# Side-chain swaps in a minibinder against a Flavobacteriales four-helix bundle protein

Target, a four-helix bundle protein from Flavobacteriales or one domain of it: MTVSFENFPIYKKAISFTVKIFKILNHENLHKEFSLKDQLKRATLSISNNIAEGSEYGSNKQFIRFLWIAKGSCAEVRSMLFVLHSLEKIDSEIFNTLNDECLEITKEIYHFIKYLEKSTLDIK

Starting binder, 66 residues: LHAERMELFWLYQLIIRDVDSQENKQKTIDFMERNGIDMTKLREQLENLQTPDEIYDFFDAVGKQL

Here is the predicted structure of the unmutated complex.
């Protein structure tokens, strides 16, 4: 089996999460919040995009750099979810579900970074 | 090679998500056999994995033999 970033469970989870975010932004009463929606969409896409881009570089050091960026984007997404919840634009059930899922992605990215930091398997 | 490195990263992610999965352990064993990995200690280590640090150490040990 030829493995690429699309096979990584962490990438698949990020894509699934992105789809959920985009669906909520299309169906909630957010039509006047163009700037917030745009920022949230961009931060969410940045998670999966940085995982994919990082995986294509041959060095662990470069992959780690992109994974830290993806992790930072997770925090940015969570911050905007708190804003939406505080504005009462999403209810607590939706907020808790998305916040928890984003936290799980954050933890998986962190564990992968730590593995890559210890790994001697590097292309240089 | 890059292909072996990517497959090992994929196996890591499968194991860290569900350390008790016998299917994923078998995939890891198959990988090790295909790549000539010395399994004298690693088979037992794989069967006894519990913590993230143990998983990191196991996959680093496998990678050192590639």
């Amino acid at each position: 089996m030829t493995v690429s970033f699309e096979n990584f469970p962490i990438y698949k989870k990020a894509i699934s999460f992105t789809v959920k975010i985009f669906k909520i932004l299309n169906h909630e009463n957010l039509h006047k919040e163009f700037s917030l929606k745009d920022q949230l969409k961009r931060a969410t896409l940045s998670i999966s995009n940085n995982i994919a881009e990082g995986s294509e570089y041959g060095s662990n050091k470069q992959f780690i750099r992109f994974l830290w960026i993806a992790k930072g984007s997770c925090a940015e997404v969570r911050s905007m979810l708190f804003v939406l919840h505080s504005l009462e634009k999403i209810d607590s059930e939706i907020f808790n579900t998305l916040n928890d899922e984003c936290l799980e992605i954050t933890k998986e990215i962190y564990h992968f970074i730590k593995y890559l930091e210890k790994s001697t398997l590097d292309i240089k | 090679l890059h292909a072996e490195r990517m497959e090992l990263f994929w196996l890591y992610q499968l194991i860290i998500r569900d350390v008790d999965s016998q299917e994923n352990k078998q995939k890891t064993i198959d990988f090790m056999e295909r790549n000539g990995i010395d399994m004298t200690k690693l088979r037992e280590q794989l069967e006894n994995l519990q913590t993230p640090d143990e998983i990191y150490d196991f996959f680093d040990a496998v990678g050192k033999q590639l």

The site combined the target's N-terminal stretch, including Phe8 and Pro9, with the region around Asn60 and a C-terminal segment from Glu108 to Ile123. Binder helix 1 reached all three, while helix 4 lay against the C-terminal segment. All structures and outcomes were computed, and none was confirmed by experiment.

## Step 1: His2Phe and Tyr12Trp

His2Phe with Tyr12Trp was expected to weaken binding greatly. Binder His2 had rested on target Ile123, while Tyr12 had contacted target Phe112 and Tyr115 and hydrogen-bonded to the His111 backbone. The variant could not be placed reliably, and neither swap could be blamed alone.

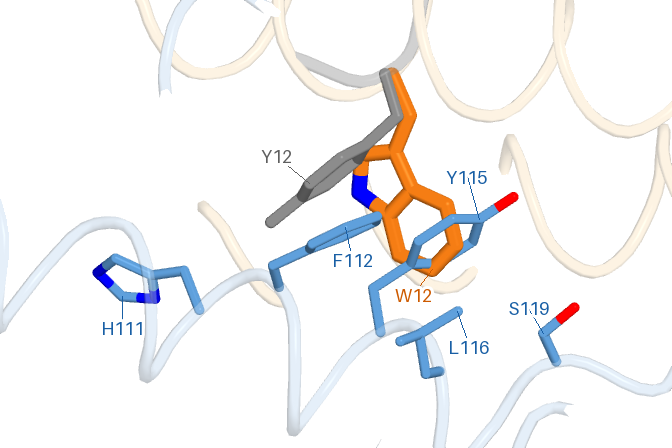
Tyr12Trp overlaid on the earlier pose, with the old side chain gray, the new one orange and target residues, including His111, Phe112 and Tyr115, blue. The close-ups each come from a single predicted structure, whose polar contacts are dashed; the text goes by what most predictions agree on, which may be fewer bonds.

## Step 2: Asp20Asn

The Asp20Asn swap seemed to hurt predicted binding. Neither loop residue made steady target contact. Hydrogen bonds to the backbones of target Gly58 and Pro9 disappeared elsewhere, as did a contact with Ile123, suggesting an indirect effect.

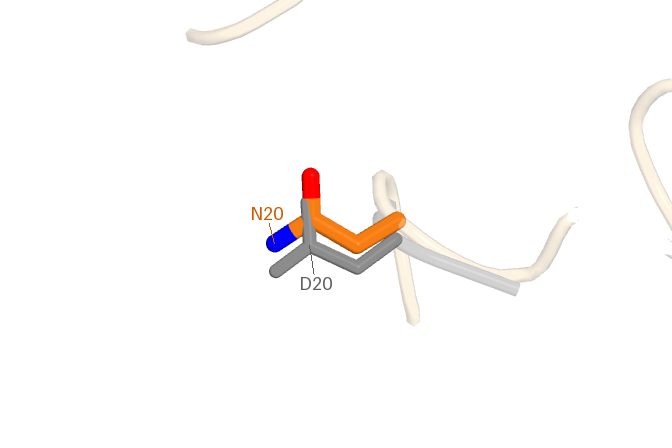
Asp20Asn, with no target residue near enough to draw.

## Step 3: Trp10Glu

With Trp10Glu, the target was predicted to be held far more weakly. Binder Trp10 had covered target Met1, Val3, Asn7 and Phe8, and no dependable binding mode emerged without it. A charged carboxylate probably suited this largely nonpolar patch poorly.

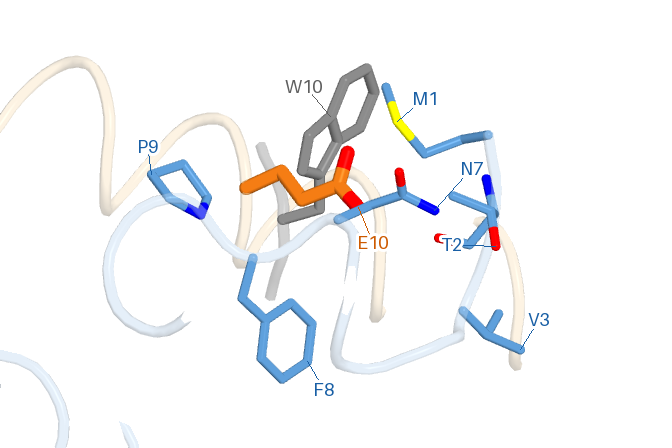
Trp10Glu beside target Met1, Val3, Asn7 and Phe8.

## Step 4: Arg17Lys

Arg17Lys was expected to weaken binding. Binder Arg17 had formed a salt bridge with target Glu108 and a hydrogen bond to the Pro9 backbone. The shorter lysine lost both yet stayed near target Lys13, perhaps leaving the repulsion between like charges uncompensated.

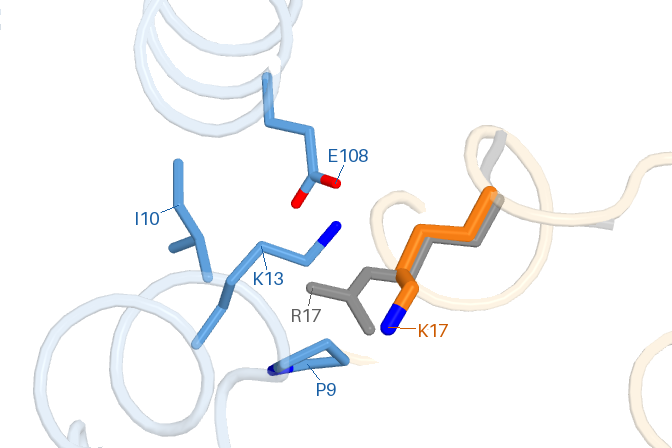
Arg17Lys near target Pro9, Lys13 and Glu108.

## Step 5: Leu8Phe and Tyr56Ser

Leu8Phe with Tyr56Ser appeared to harm modelled binding. Binder Phe8 settled on target Leu121, which leucine had only grazed. Binder Ser56 still met target Tyr115 and Lys118 but lost tyrosine's hydrogen bond to His111 and its contact with Lys114. That lost reach plausibly contributed, although the swaps were not separated.

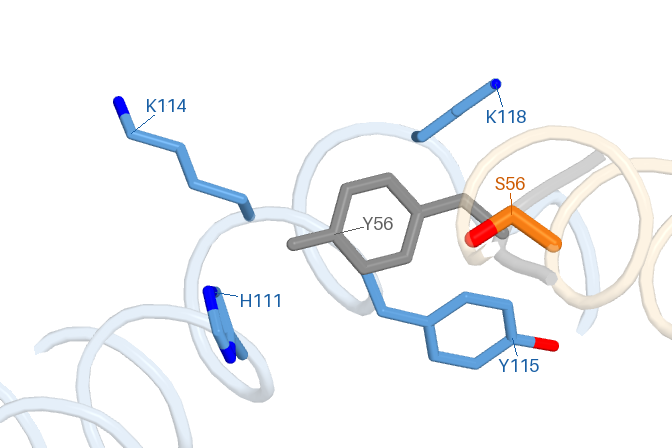
Tyr56Ser facing target His111, Lys114, Tyr115 and Lys118.

## Step 6: Asp53Glu

With Asp53Glu, the target was predicted to be held more tightly, and this variant replaced the starting binder as the working design. Both acids formed a salt bridge with target Lys118, and binder Lys64 lost contact with target Thr120. The contacts did not explain the gain, though the longer glutamate may have paired more comfortably.

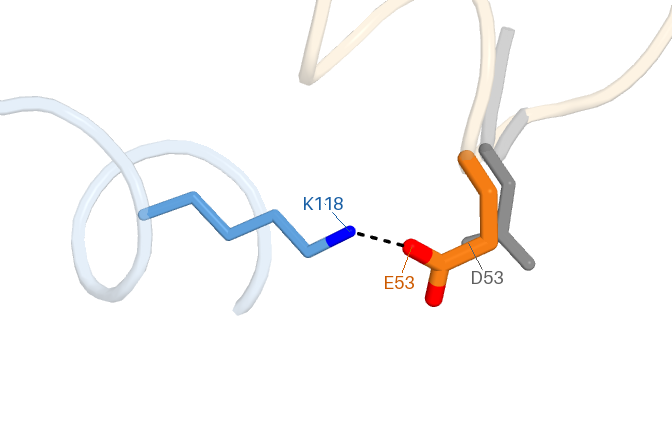
Asp53Glu beside target Lys118.

## Step 7: Met6Trp and Trp10His

Met6Trp with Trp10His was expected to weaken binding severely. The original residues had together covered the target's N-terminal patch, both touching Val3 and Phe8. The variant gave no trustworthy complex, so crowding at binder position 6 and added polarity at position 10 both remained possible causes.

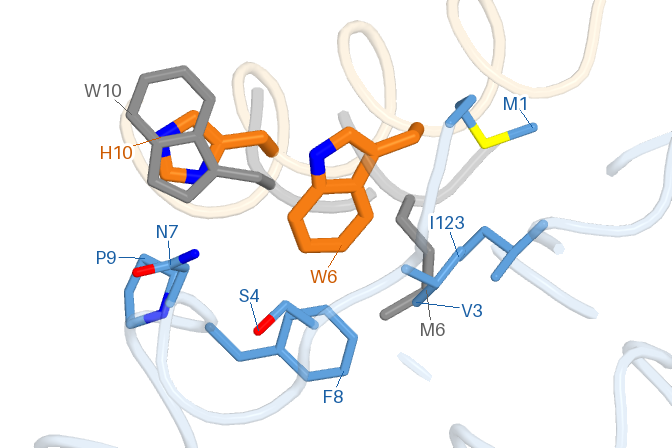
Met6Trp and Trp10His near target Met1, Val3, Ser4 and Phe8.

## Step 8: Trp10Tyr and Ile16Met

Trp10Tyr with Ile16Met seemed to help predicted binding, and both entered the working design. Binder Tyr10 kept tryptophan's partners and added target Pro9. Binder Met16 reached target His111, whereas isoleucine had made no steady contact. Either extension of the packed surface could have produced the gain.

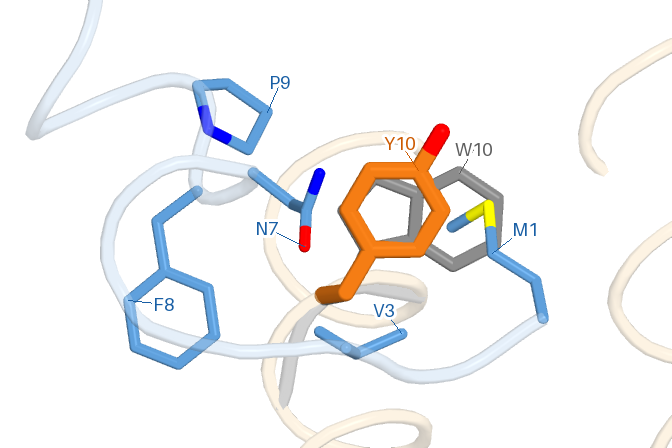
Trp10Tyr against target Met1, Val3, Asn7, Phe8 and Pro9.

## Step 9: Tyr12Phe

With Tyr12Phe, a tighter hold on the target was predicted, and the swap was kept. The ring stayed against target Phe112 and Tyr115 and exchanged its hydrogen bond to the His111 backbone for packing against that residue. Binder Leu14 and Arg17 also gained packing with target Pro9 and Glu108, respectively. Removing the hydroxyl may have let the helix seat better.

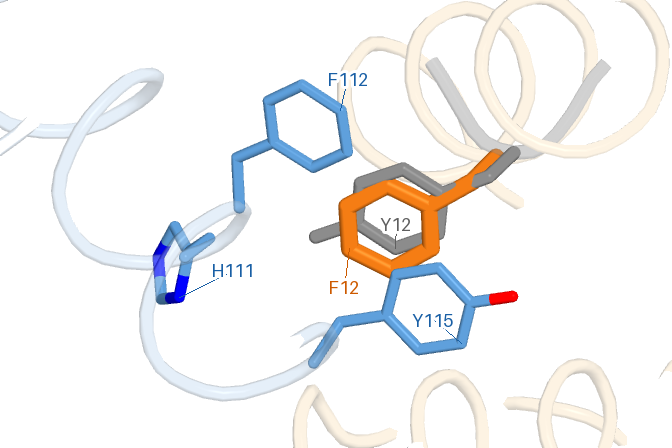
Tyr12Phe among target His111, Phe112 and Tyr115.

## Step 10: Arg5Trp and Met6Trp

Arg5Trp with Met6Trp was expected to weaken binding sharply. Binder Trp6 added contacts with target Phe5 and Ser55 and a hydrogen bond to the Val3 backbone. However, binder Trp5 lost arginine's hydrogen bonds to target Asn60 and the Gly58 and Leu121 backbones, and binder Glu7 and Tyr10 lost packing. Extra bulk apparently could not compensate.

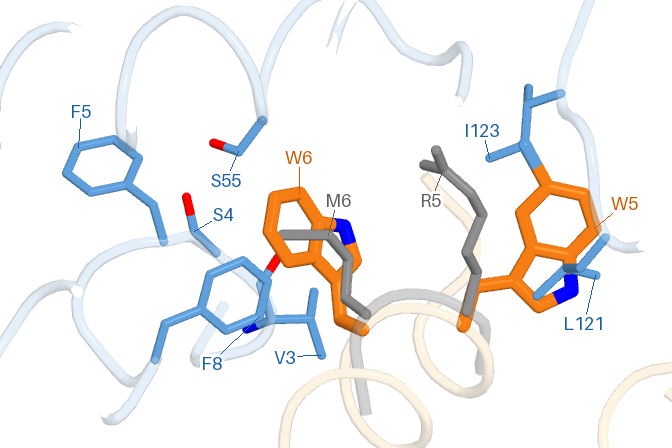
Arg5Trp and Met6Trp near target Val3, Phe5, Phe8, Leu121 and Ile123.

## Step 11: Phe12Ser

The Phe12Ser swap seemed to hurt badly, leaving no reliably predicted complex. Binder Phe12 had lain against target His111, Phe112 and Tyr115, and a small polar serine probably could not cover those rings.

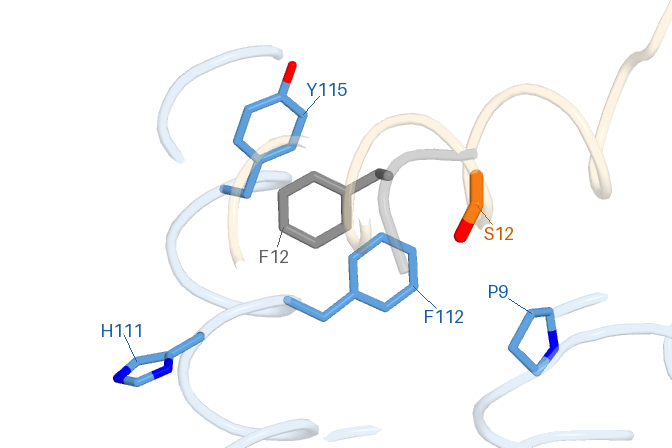
Phe12Ser beside target Pro9, His111, Phe112 and Tyr115.

## Step 12: Met16Ile and Arg34Lys

With Met16Ile and Arg34Lys, the target was predicted to be held about equally tightly, so the working design stood. Isoleucine now touched target His111 as methionine had, while binder Lys34 only brushed target Met1. Methionine itself therefore seemed inessential at binder position 16.

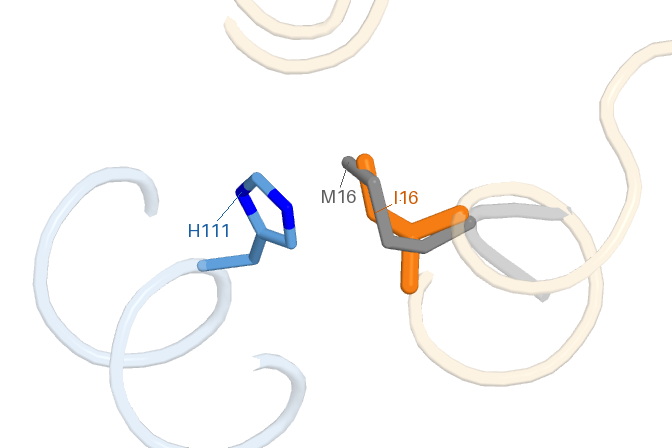
Met16Ile next to target His111.

## Step 13: Asp60Glu

Asp60Glu was expected to leave binding much as it was and was not kept. Binder Asp60 had only skimmed the target's C-terminal segment. Glutamate leaned on target Lys118 but formed no salt bridge.

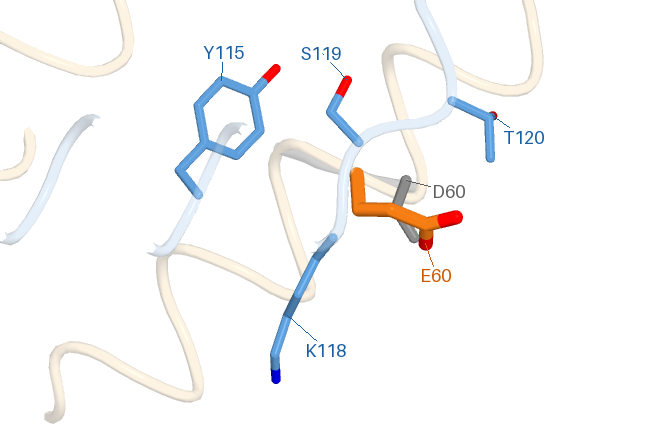
Asp60Glu near target Tyr115, Lys118, Ser119 and Thr120.

## Step 14: Phe9Ile and Arg43Lys

Phe9Ile with Arg43Lys seemed to do little to predicted binding, and neither was retained. Binder Ile9 kept target Phe8 and Phe112 but lost Phe63, Tyr115 and Leu116, while binder position 43 made no steady contact either way. A new hydrogen bond from binder Asp60 to target Thr120 may have compensated, but the tolerance remained largely unexplained.

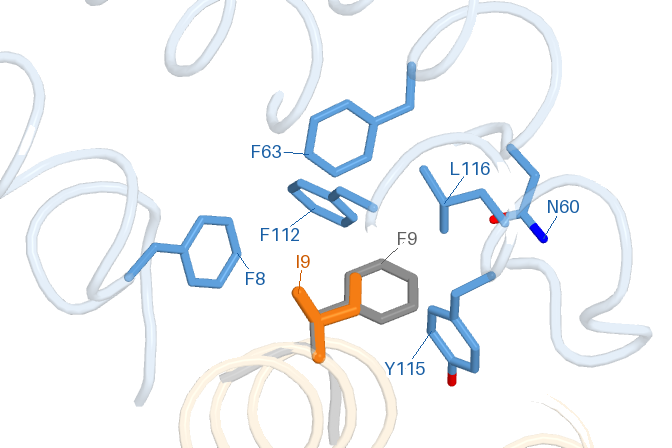
Phe9Ile among target Phe8, Phe63, Phe112, Tyr115 and Leu116.

## Step 15: Gly63Ser

With Gly63Ser, a weaker hold on the target was predicted. Glycine had grazed target Leu121, and serine added only marginal contacts with target Tyr115 and Ser119. Binder Arg5 lost its hydrogen bond to target Gly58, so the added side chain may have nudged the interface.

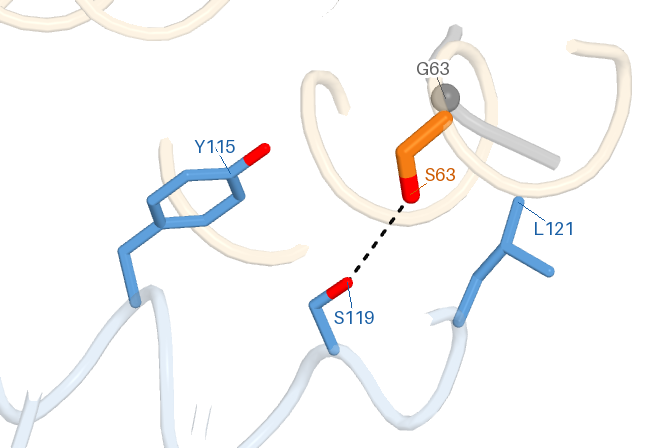
Gly63Ser near target Tyr115, Ser119 and Leu121.

## Step 16: Arg17Gln

Arg17Gln was expected to leave binding roughly unchanged and was not adopted. Glutamine gave up target Pro9 and the salt bridge, but hydrogen-bonded to target Glu108 and removed the like charge near Lys13. Set beside the lysine result, this suggested that engaging Glu108 mattered more than positive charge.

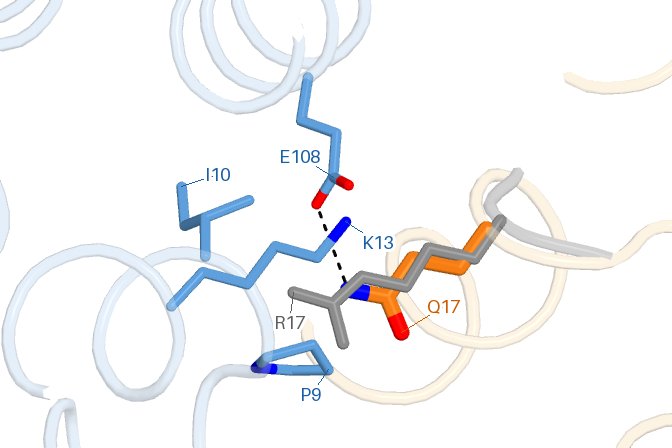
Arg17Gln near target Pro9, Lys13 and Glu108.

## Step 17: Tyr10Val

The Tyr10Val swap seemed to make little difference to modelled binding, and tyrosine stayed. Valine lost target Met1 and Val3, kept Phe8 and Pro9, and gained Asn7. A smaller nonpolar side chain apparently sufficed.

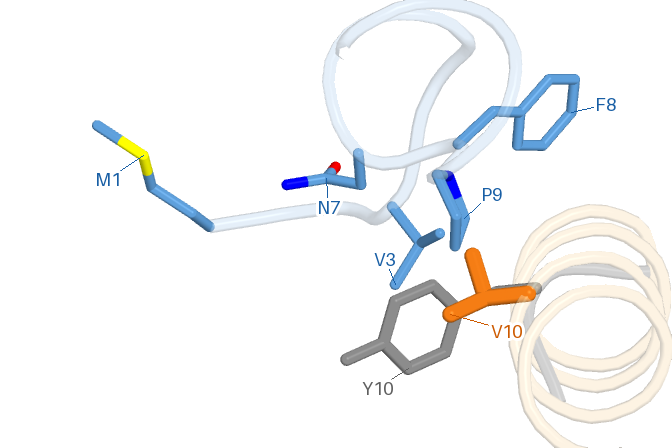
Tyr10Val beside target Met1, Val3, Asn7, Phe8 and Pro9.

## The design with Trp10Tyr, Tyr12Phe, Ile16Met and Asp53Glu

The best design carried these four swaps. It had a confidently modelled interface and was predicted to bind far better than the starting binder.

Final sequence: LHAERMELFYLFQLIMRDVDSQENKQKTIDFMERNGIDMTKLREQLENLQTPEEIYDFFDAVGKQL

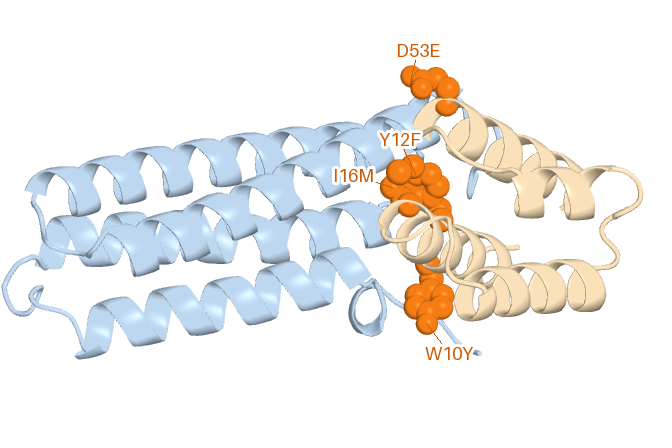
The final complex, with the target pale blue, the binder pale orange and side chains that differ from the start as orange spheres.

The predictions favored a nonpolar face on binder helix 1. Position 12 did best as phenylalanine against target His111, Phe112 and Tyr115. Binder position 10 accepted tryptophan, tyrosine or valine, and positions 9 and 16 tolerated isoleucine in paired swaps.

Around that face, they favored binder Arg5 with its hydrogen bonds, flexible Met6, and arginine or glutamine at position 17 to engage target Glu108. On helix 4 they favored Tyr56, Gly63 and Glu53, although binder Asp57 held the salt bridge to target Lys118 in the final model.

They disfavored glutamate at binder position 10, serine at 12 or 63, lysine at 17 and asparagine at 20, along with every pair of swaps that put serine at 56 or tryptophan at 5, 6 or 12.